This site on a Collinsella DNA methyltransferase posed a problem of mixed chemistry. Acidic side chains lay among aliphatic and aromatic ones on a surface of helices and loops, so an antibody Fv had to cover nonpolar patches without leaving charged groups buried and unpaired. All structures and binding outcomes here came from computation, and none was measured.

Target sequence: MGKVLDEDLVYEILSVVAEIPAGCVASYGQIARLIGREKNSRLVGAVLSEADRYGDYPCHRVVNHAGRLAPNFPDQRALLTEEGVAFRDNGCVDMKKHQWNE

Starting Fv: VH: EVQLVESGGGLVQPGGSLKLSCAASGFTFSLLEIHWVRQASGKGLEWVGRIKLNVFNYATAYAASMRGRLTISRDDSKNTAFLQMNSLKSDDTAMYYCVIIRVRQPLQWGQGTLVTVSS VL: DIVMTQSPLSLSVTPGEPASISCRSSQSVVSRSGTTVLEWYLQKPGQSPQPLIYLVSKRASGVPDRFSGSGSGTDFTLKIIRVEAEDAGTYYCMQGSHVPSTFGQGTRLEIK

Numbering runs sequentially along each chain, and residues without a heavy-chain or light-chain label belong to the target. Each design was built on the best design so far and compared with it, and only improvements were carried forward.

## Design 1: CDR-H3 and CDR-L1

Heavy-chain R104K + light-chain S33L made predicted binding much weaker. The arginine had hydrogen-bonded to the D56 backbone and lain against D56 and Y57, while the serine had bonded to the A18 backbone and, through its own backbone, to R61. The model could not place the variant reliably, and neither mutation could be blamed individually.

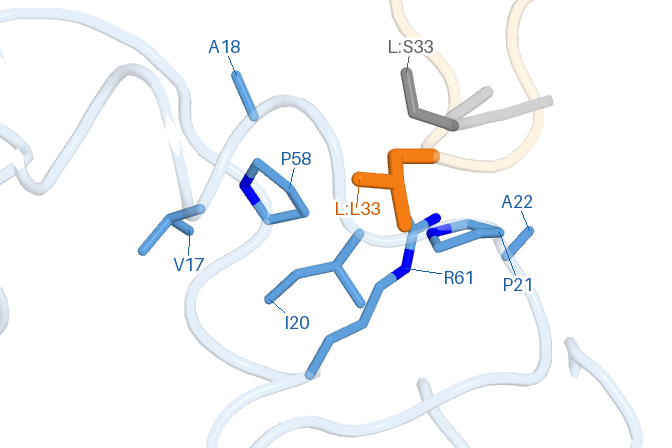
Light-chain S33L laid onto the earlier pose near A18, P21 and R61, with the old side chain gray, the new one orange and target residues blue. Here and below, any dashes link polar atoms that lie close in one sampled model; the text follows the consensus of the predictions, so the two can differ.

## Design 2: CDR-H1

With heavy-chain F27N, predicted affinity decreased sharply. The phenylalanine had rested against Y11, and no dependable complex emerged with asparagine. Losing the ring may have cost nonpolar contact or support for the loop's shape.

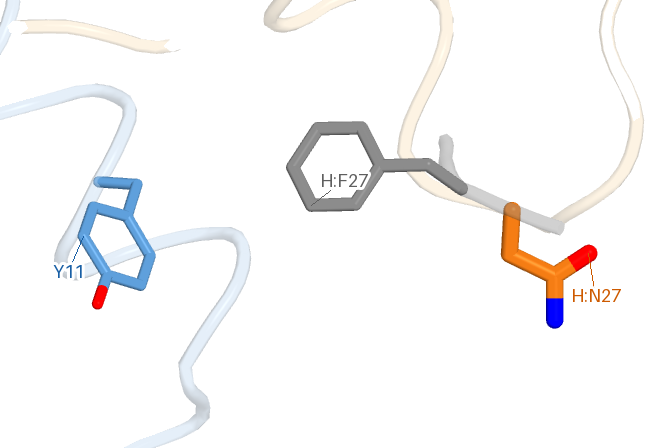
Heavy-chain F27N beside Y11.

## Design 3: CDR-H1

Heavy-chain L31M was far less likely to bind, by the model. Leucine had sat against D8, Y11 and E12. The variant's placement was uncertain, but a flexible, unbranched methionine may have filled that space less well.

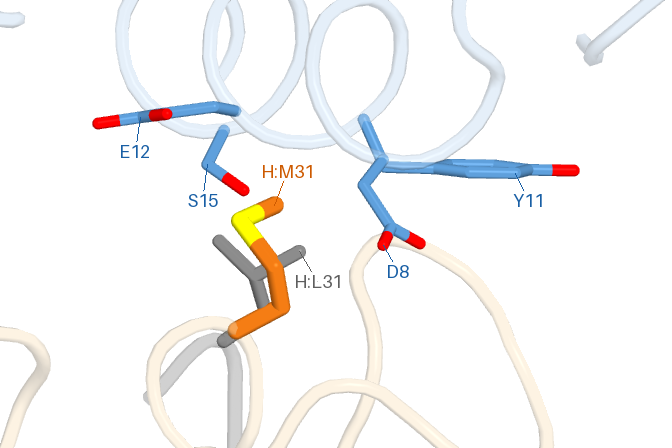
Heavy-chain L31M among D8, Y11, E12 and S15.

## Design 4: CDR-H1

Predicted binding was much weaker with heavy-chain L31F. No trustworthy arrangement replaced leucine's contacts with D8, Y11 and E12. Both methionine and phenylalanine are hydrophobic, which suggested that this position depended on shape as well.

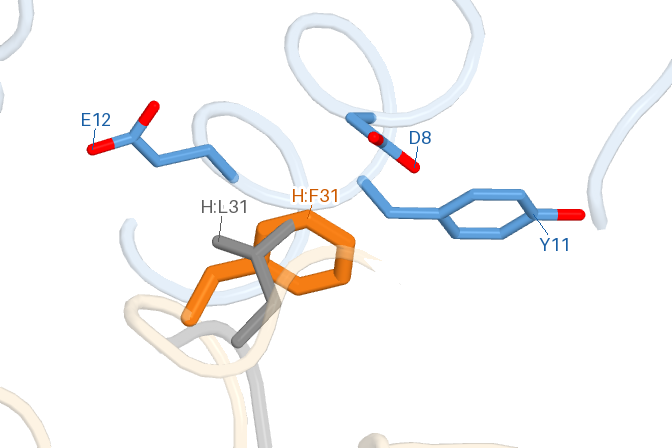
Heavy-chain L31F next to D8, Y11 and E12.

## Design 5: CDR-H1 and CDR-H2

Heavy-chain F27N + V55L brought a large decrease in predicted affinity. Besides removing the ring beside Y11, it replaced a valine nestled against V16, L34 and I35, and the modelled complex became unreliable. Since the asparagine had been so costly alone, little could be learned about the leucine.

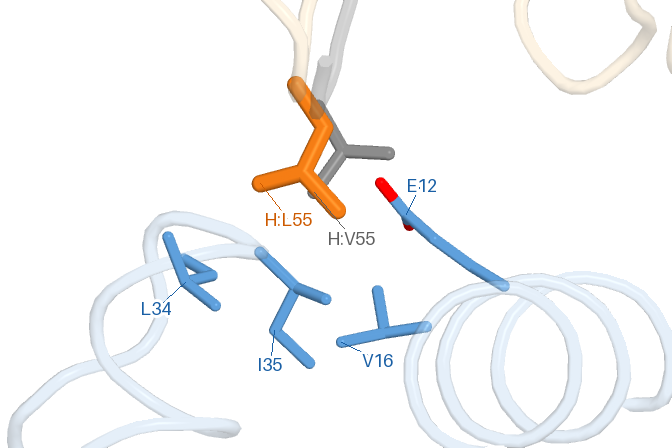
Heavy-chain V55L superimposed on the earlier pose near V16, L34 and I35.

## Design 6: CDR-L1

Light-chain S33A made predicted binding stronger and gave a new best design so far. Alanine gave up the hydrogen bond to the A18 backbone but kept its own backbone bond to R61. The serine hydroxyl may not have repaid the cost of shedding water, leaving a methyl group the better fit.

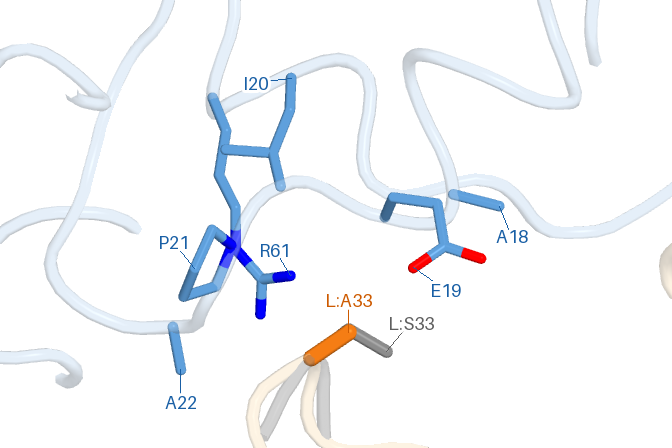
Light-chain S33A near A18, P21 and R61.

## Design 7: CDR-H2

Heavy-chain V55I left the Fv much less likely to bind, by the model. Valine had fitted closely against V16, L34 and I35, whereas isoleucine only grazed these and E12. Light-chain R32 also lost its packing against P21, so the extra carbon may have pushed the Fv off its seat.

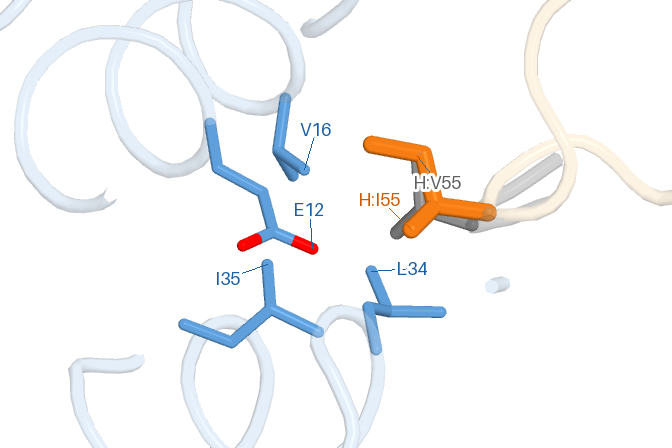
Heavy-chain V55I facing E12, V16, L34 and I35.

## Design 8: CDR-H1 and CDR-L1

Predicted affinity fell steeply with heavy-chain L31R + light-chain A33V. Leucine had contacted D8 and E12, and the alanine backbone had bonded to R61, but the variant had no credible docked structure. Arginine beside acidic residues might seem attractive, yet both replacements added bulk, and their effects could not be separated.

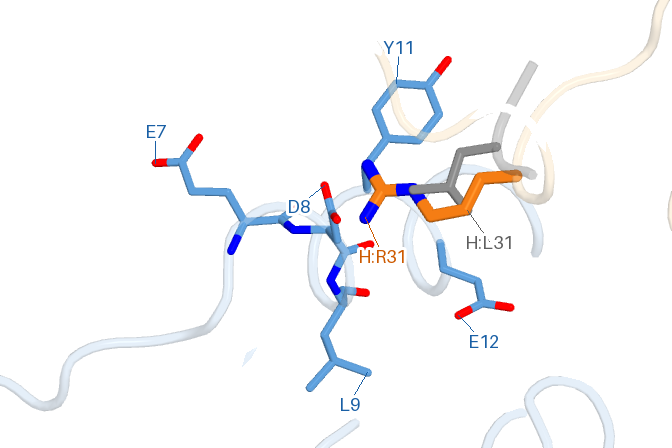
Heavy-chain L31R overlaid on the earlier pose near D8, Y11 and E12.

## Design 9: CDR-H2 and CDR-H3

Heavy-chain K52R + R104Q increased predicted affinity, and both mutations were kept. Heavy-chain R52 maintained the salt bridge with E19, and heavy-chain Q104 preserved the hydrogen bond to the D56 backbone and the contact with Y57, so that role did not require a charge. Heavy-chain F27 lost contact with Y11, as did heavy-chain F56 with V16. The contacts did not explain the gain or show which mutation supplied it.

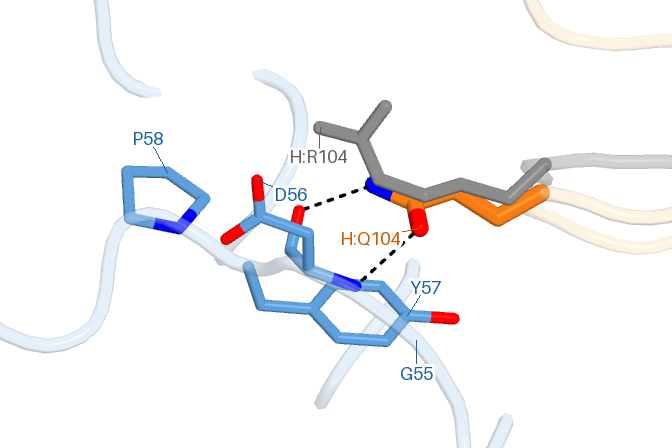
Heavy-chain R104Q alongside D56 and Y57.

## Design 10: CDR-L1

With light-chain R32W, the model judged binding far less likely. Arginine had lain against P21 and made a backbone-to-backbone hydrogen bond with A22. The tryptophan variant could not be positioned with confidence. Aromatic rings often stack well on proline, but this one may have been too bulky for the backbones to meet.

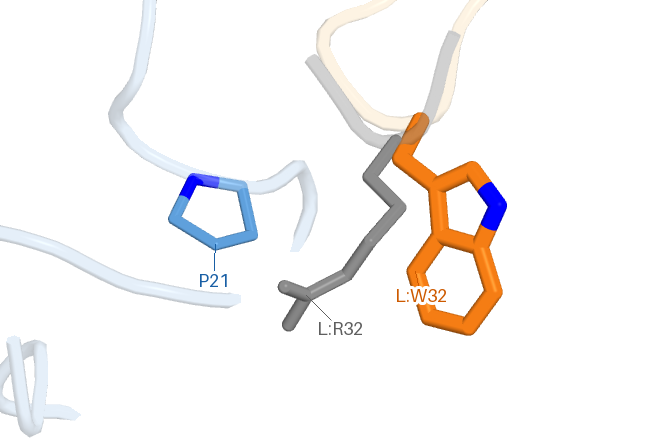
Light-chain R32W beside P21.

## Design 11: CDR-H3

Heavy-chain V103I left predicted binding about the same and was not kept. Isoleucine retained valine's contacts with Y11, L14, S15 and Y57 and added a backbone hydrogen bond to Y11, which heavy-chain F27 and L31 also touched again. The pocket apparently had room for another carbon, though the added contacts brought no clear benefit.

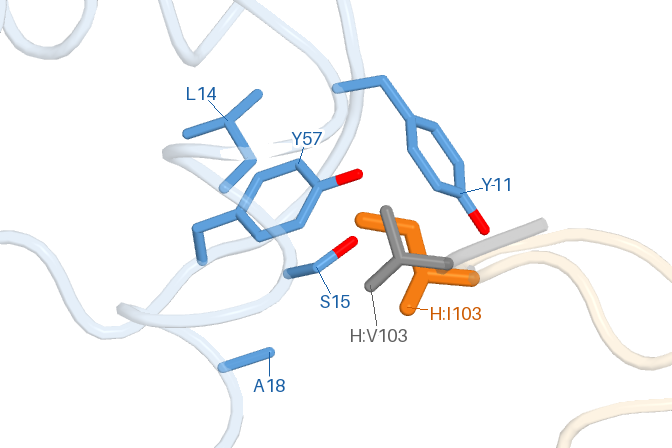
Heavy-chain V103I among Y11, L14, S15 and Y57.

## Design 12: CDR-H1 and CDR-L1

For heavy-chain T28G + light-chain A33Q, predicted binding was far weaker. Glycine lost threonine's hydrogen bond and packing with D8. Glutamine kept the backbone bond to R61, reached E19 and hydrogen-bonded to its backbone. The loss at D8, a looser glycine loop or the larger glutamine could each have contributed.

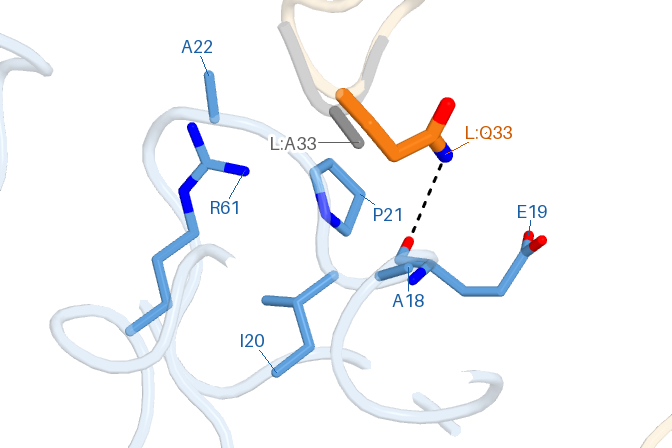
Light-chain A33Q near E19 and R61.

## Design 13: CDR-H3

Predicted affinity decreased with heavy-chain V103H. Histidine still met Y11, L14, S15 and Y57 and added hydrogen bonds to S15 and Y57, but neighboring heavy-chain Q104 lost its hold on D56 and Y57. The polar ring may have shifted the loop in a way that aliphatic valine and isoleucine did not.

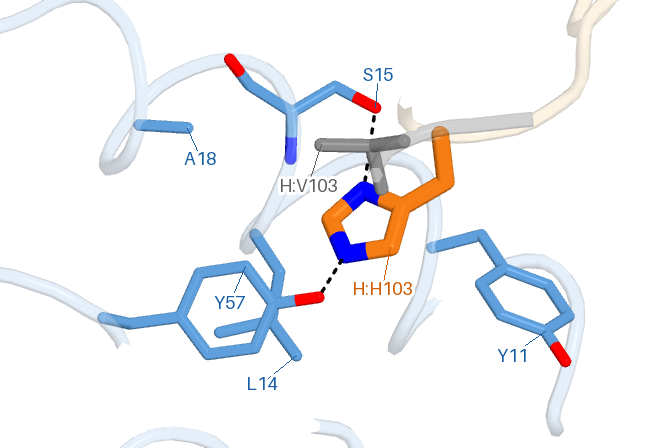
Heavy-chain V103H with Y11, L14, S15 and Y57.

## Design 14: CDR-H1

Heavy-chain L31M, now on the updated background, made predicted binding much weaker. Methionine touched D8 and E12 as leucine had, but heavy-chain V103 lost contact with Y11. Leucine's particular shape may have helped seat the nearby loops on the helix.

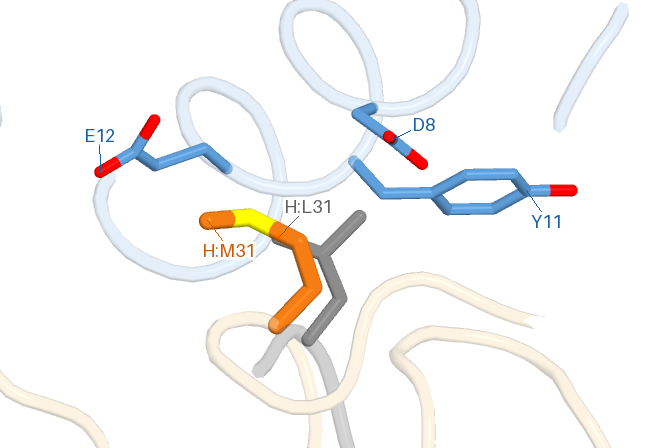
Heavy-chain L31M against D8, Y11 and E12.

## Design 15: CDR-L1

Light-chain V37Y was more likely to bind, by the model, and became the best design so far. Valine had made no consistent contact with the target, and tyrosine just brushed A18. The ring may have filled space at the rim or steadied the loop, but so light a contact did not fully explain the gain.

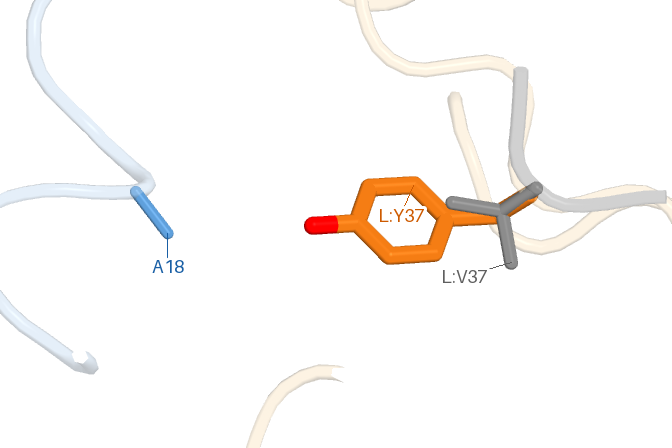
Light-chain V37Y near A18.

## Design 16: CDR-H1

Heavy-chain T28V + L31M decreased predicted affinity greatly. Valine, similar to threonine in shape but lacking its hydroxyl, still touched D8 without hydrogen-bonding to it. Methionine kept contact with E12 but lost D8. Because the methionine alone had been very costly, the value of the hydroxyl remained unresolved.

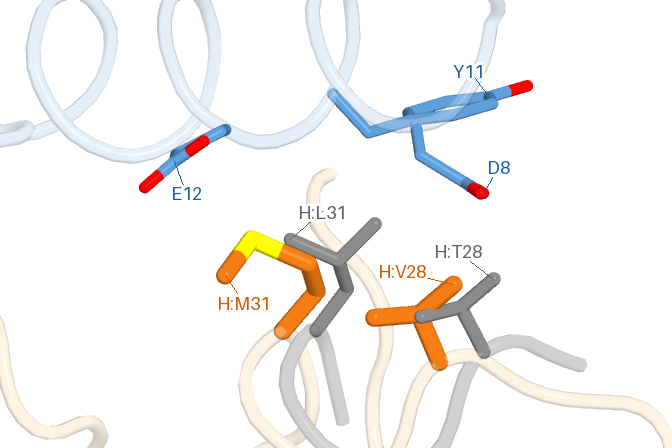
Heavy-chain T28V + L31M beside D8, Y11 and E12.

## Design 17: CDR-H2

Predicted binding became far weaker with heavy-chain R52I + L53R. Isoleucine abandoned the E19 salt bridge and had no lasting target contact. The new arginine hydrogen-bonded to S15, which leucine had only skimmed, and heavy-chain F56 traded contact with S15 for W100. Moving the positive charge along by one position did not restore the pairing with E19, a plausible but unisolated cause of the loss.

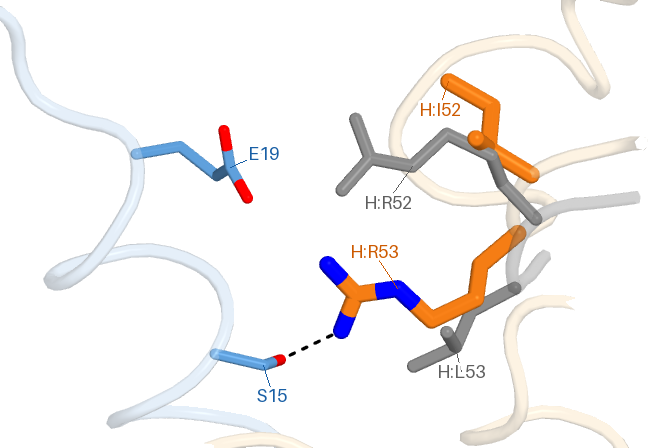
Heavy-chain R52I + L53R near S15 and E19.

## What the predictions favored

Design 15 was the best overall, combining heavy-chain K52R + R104Q with light-chain S33A + V37Y. Its predicted binding was much stronger than that of the starting Fv, and its interface was modelled with confidence.

Final Fv: VH: EVQLVESGGGLVQPGGSLKLSCAASGFTFSLLEIHWVRQASGKGLEWVGRIRLNVFNYATAYAASMRGRLTISRDDSKNTAFLQMNSLKSDDTAMYYCVIIRVQQPLQWGQGTLVTVSS VL: DIVMTQSPLSLSVTPGEPASISCRSSQSVVSRAGTTYLEWYLQKPGQSPQPLIYLVSKRASGVPDRFSGSGSGTDFTLKIIRVEAEDAGTYYCMQGSHVPSTFGQGTRLEIK

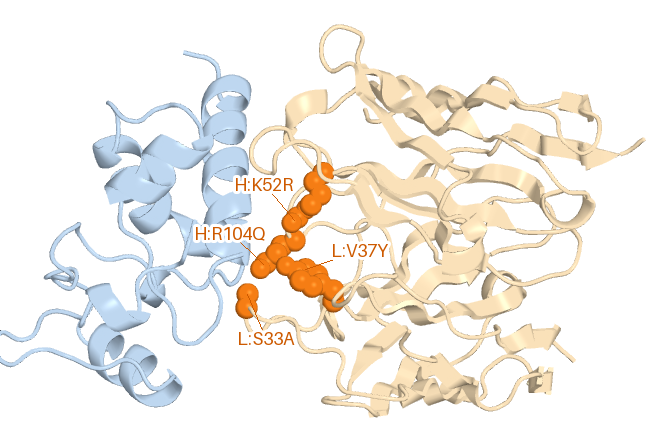
The final complex, with the target pale blue, the Fv pale orange and side chains that differ from the start as orange spheres.

Along the helix running from D8 to E19, the predictions favored closely sized nonpolar side chains flanked by polar partners. These were heavy-chain L31 against D8 and E12, valine or isoleucine at heavy-chain 103 against Y11, L14 and S15, and heavy-chain V55 on the patch formed by V16, L34 and I35. Heavy-chain T28 offered D8 a hydroxyl and heavy-chain R52 offered E19 a positive charge, although neither was changed alone. Heavy-chain R102 on Y11 and heavy-chain F56 on S15 and E19 were never varied.

At the target's loops, the favored design relied on backbone hydrogen bonds: from a donor side chain, heavy-chain Q104, to D56, and between light-chain R32 and A22. A small residue at light-chain 33 bonded to R61 through its backbone, and tyrosine at light-chain 37 suited the rim near A18.

The predictions argued against asparagine at heavy-chain 27, methionine or phenylalanine at heavy-chain 31, isoleucine at heavy-chain 55, histidine at heavy-chain 103 and tryptophan at light-chain 32. Larger residues at light-chain 33 also fared badly, though only in combinations. Overall, fit appeared to matter more to predicted binding than extra bulk or extra hydrogen bonds.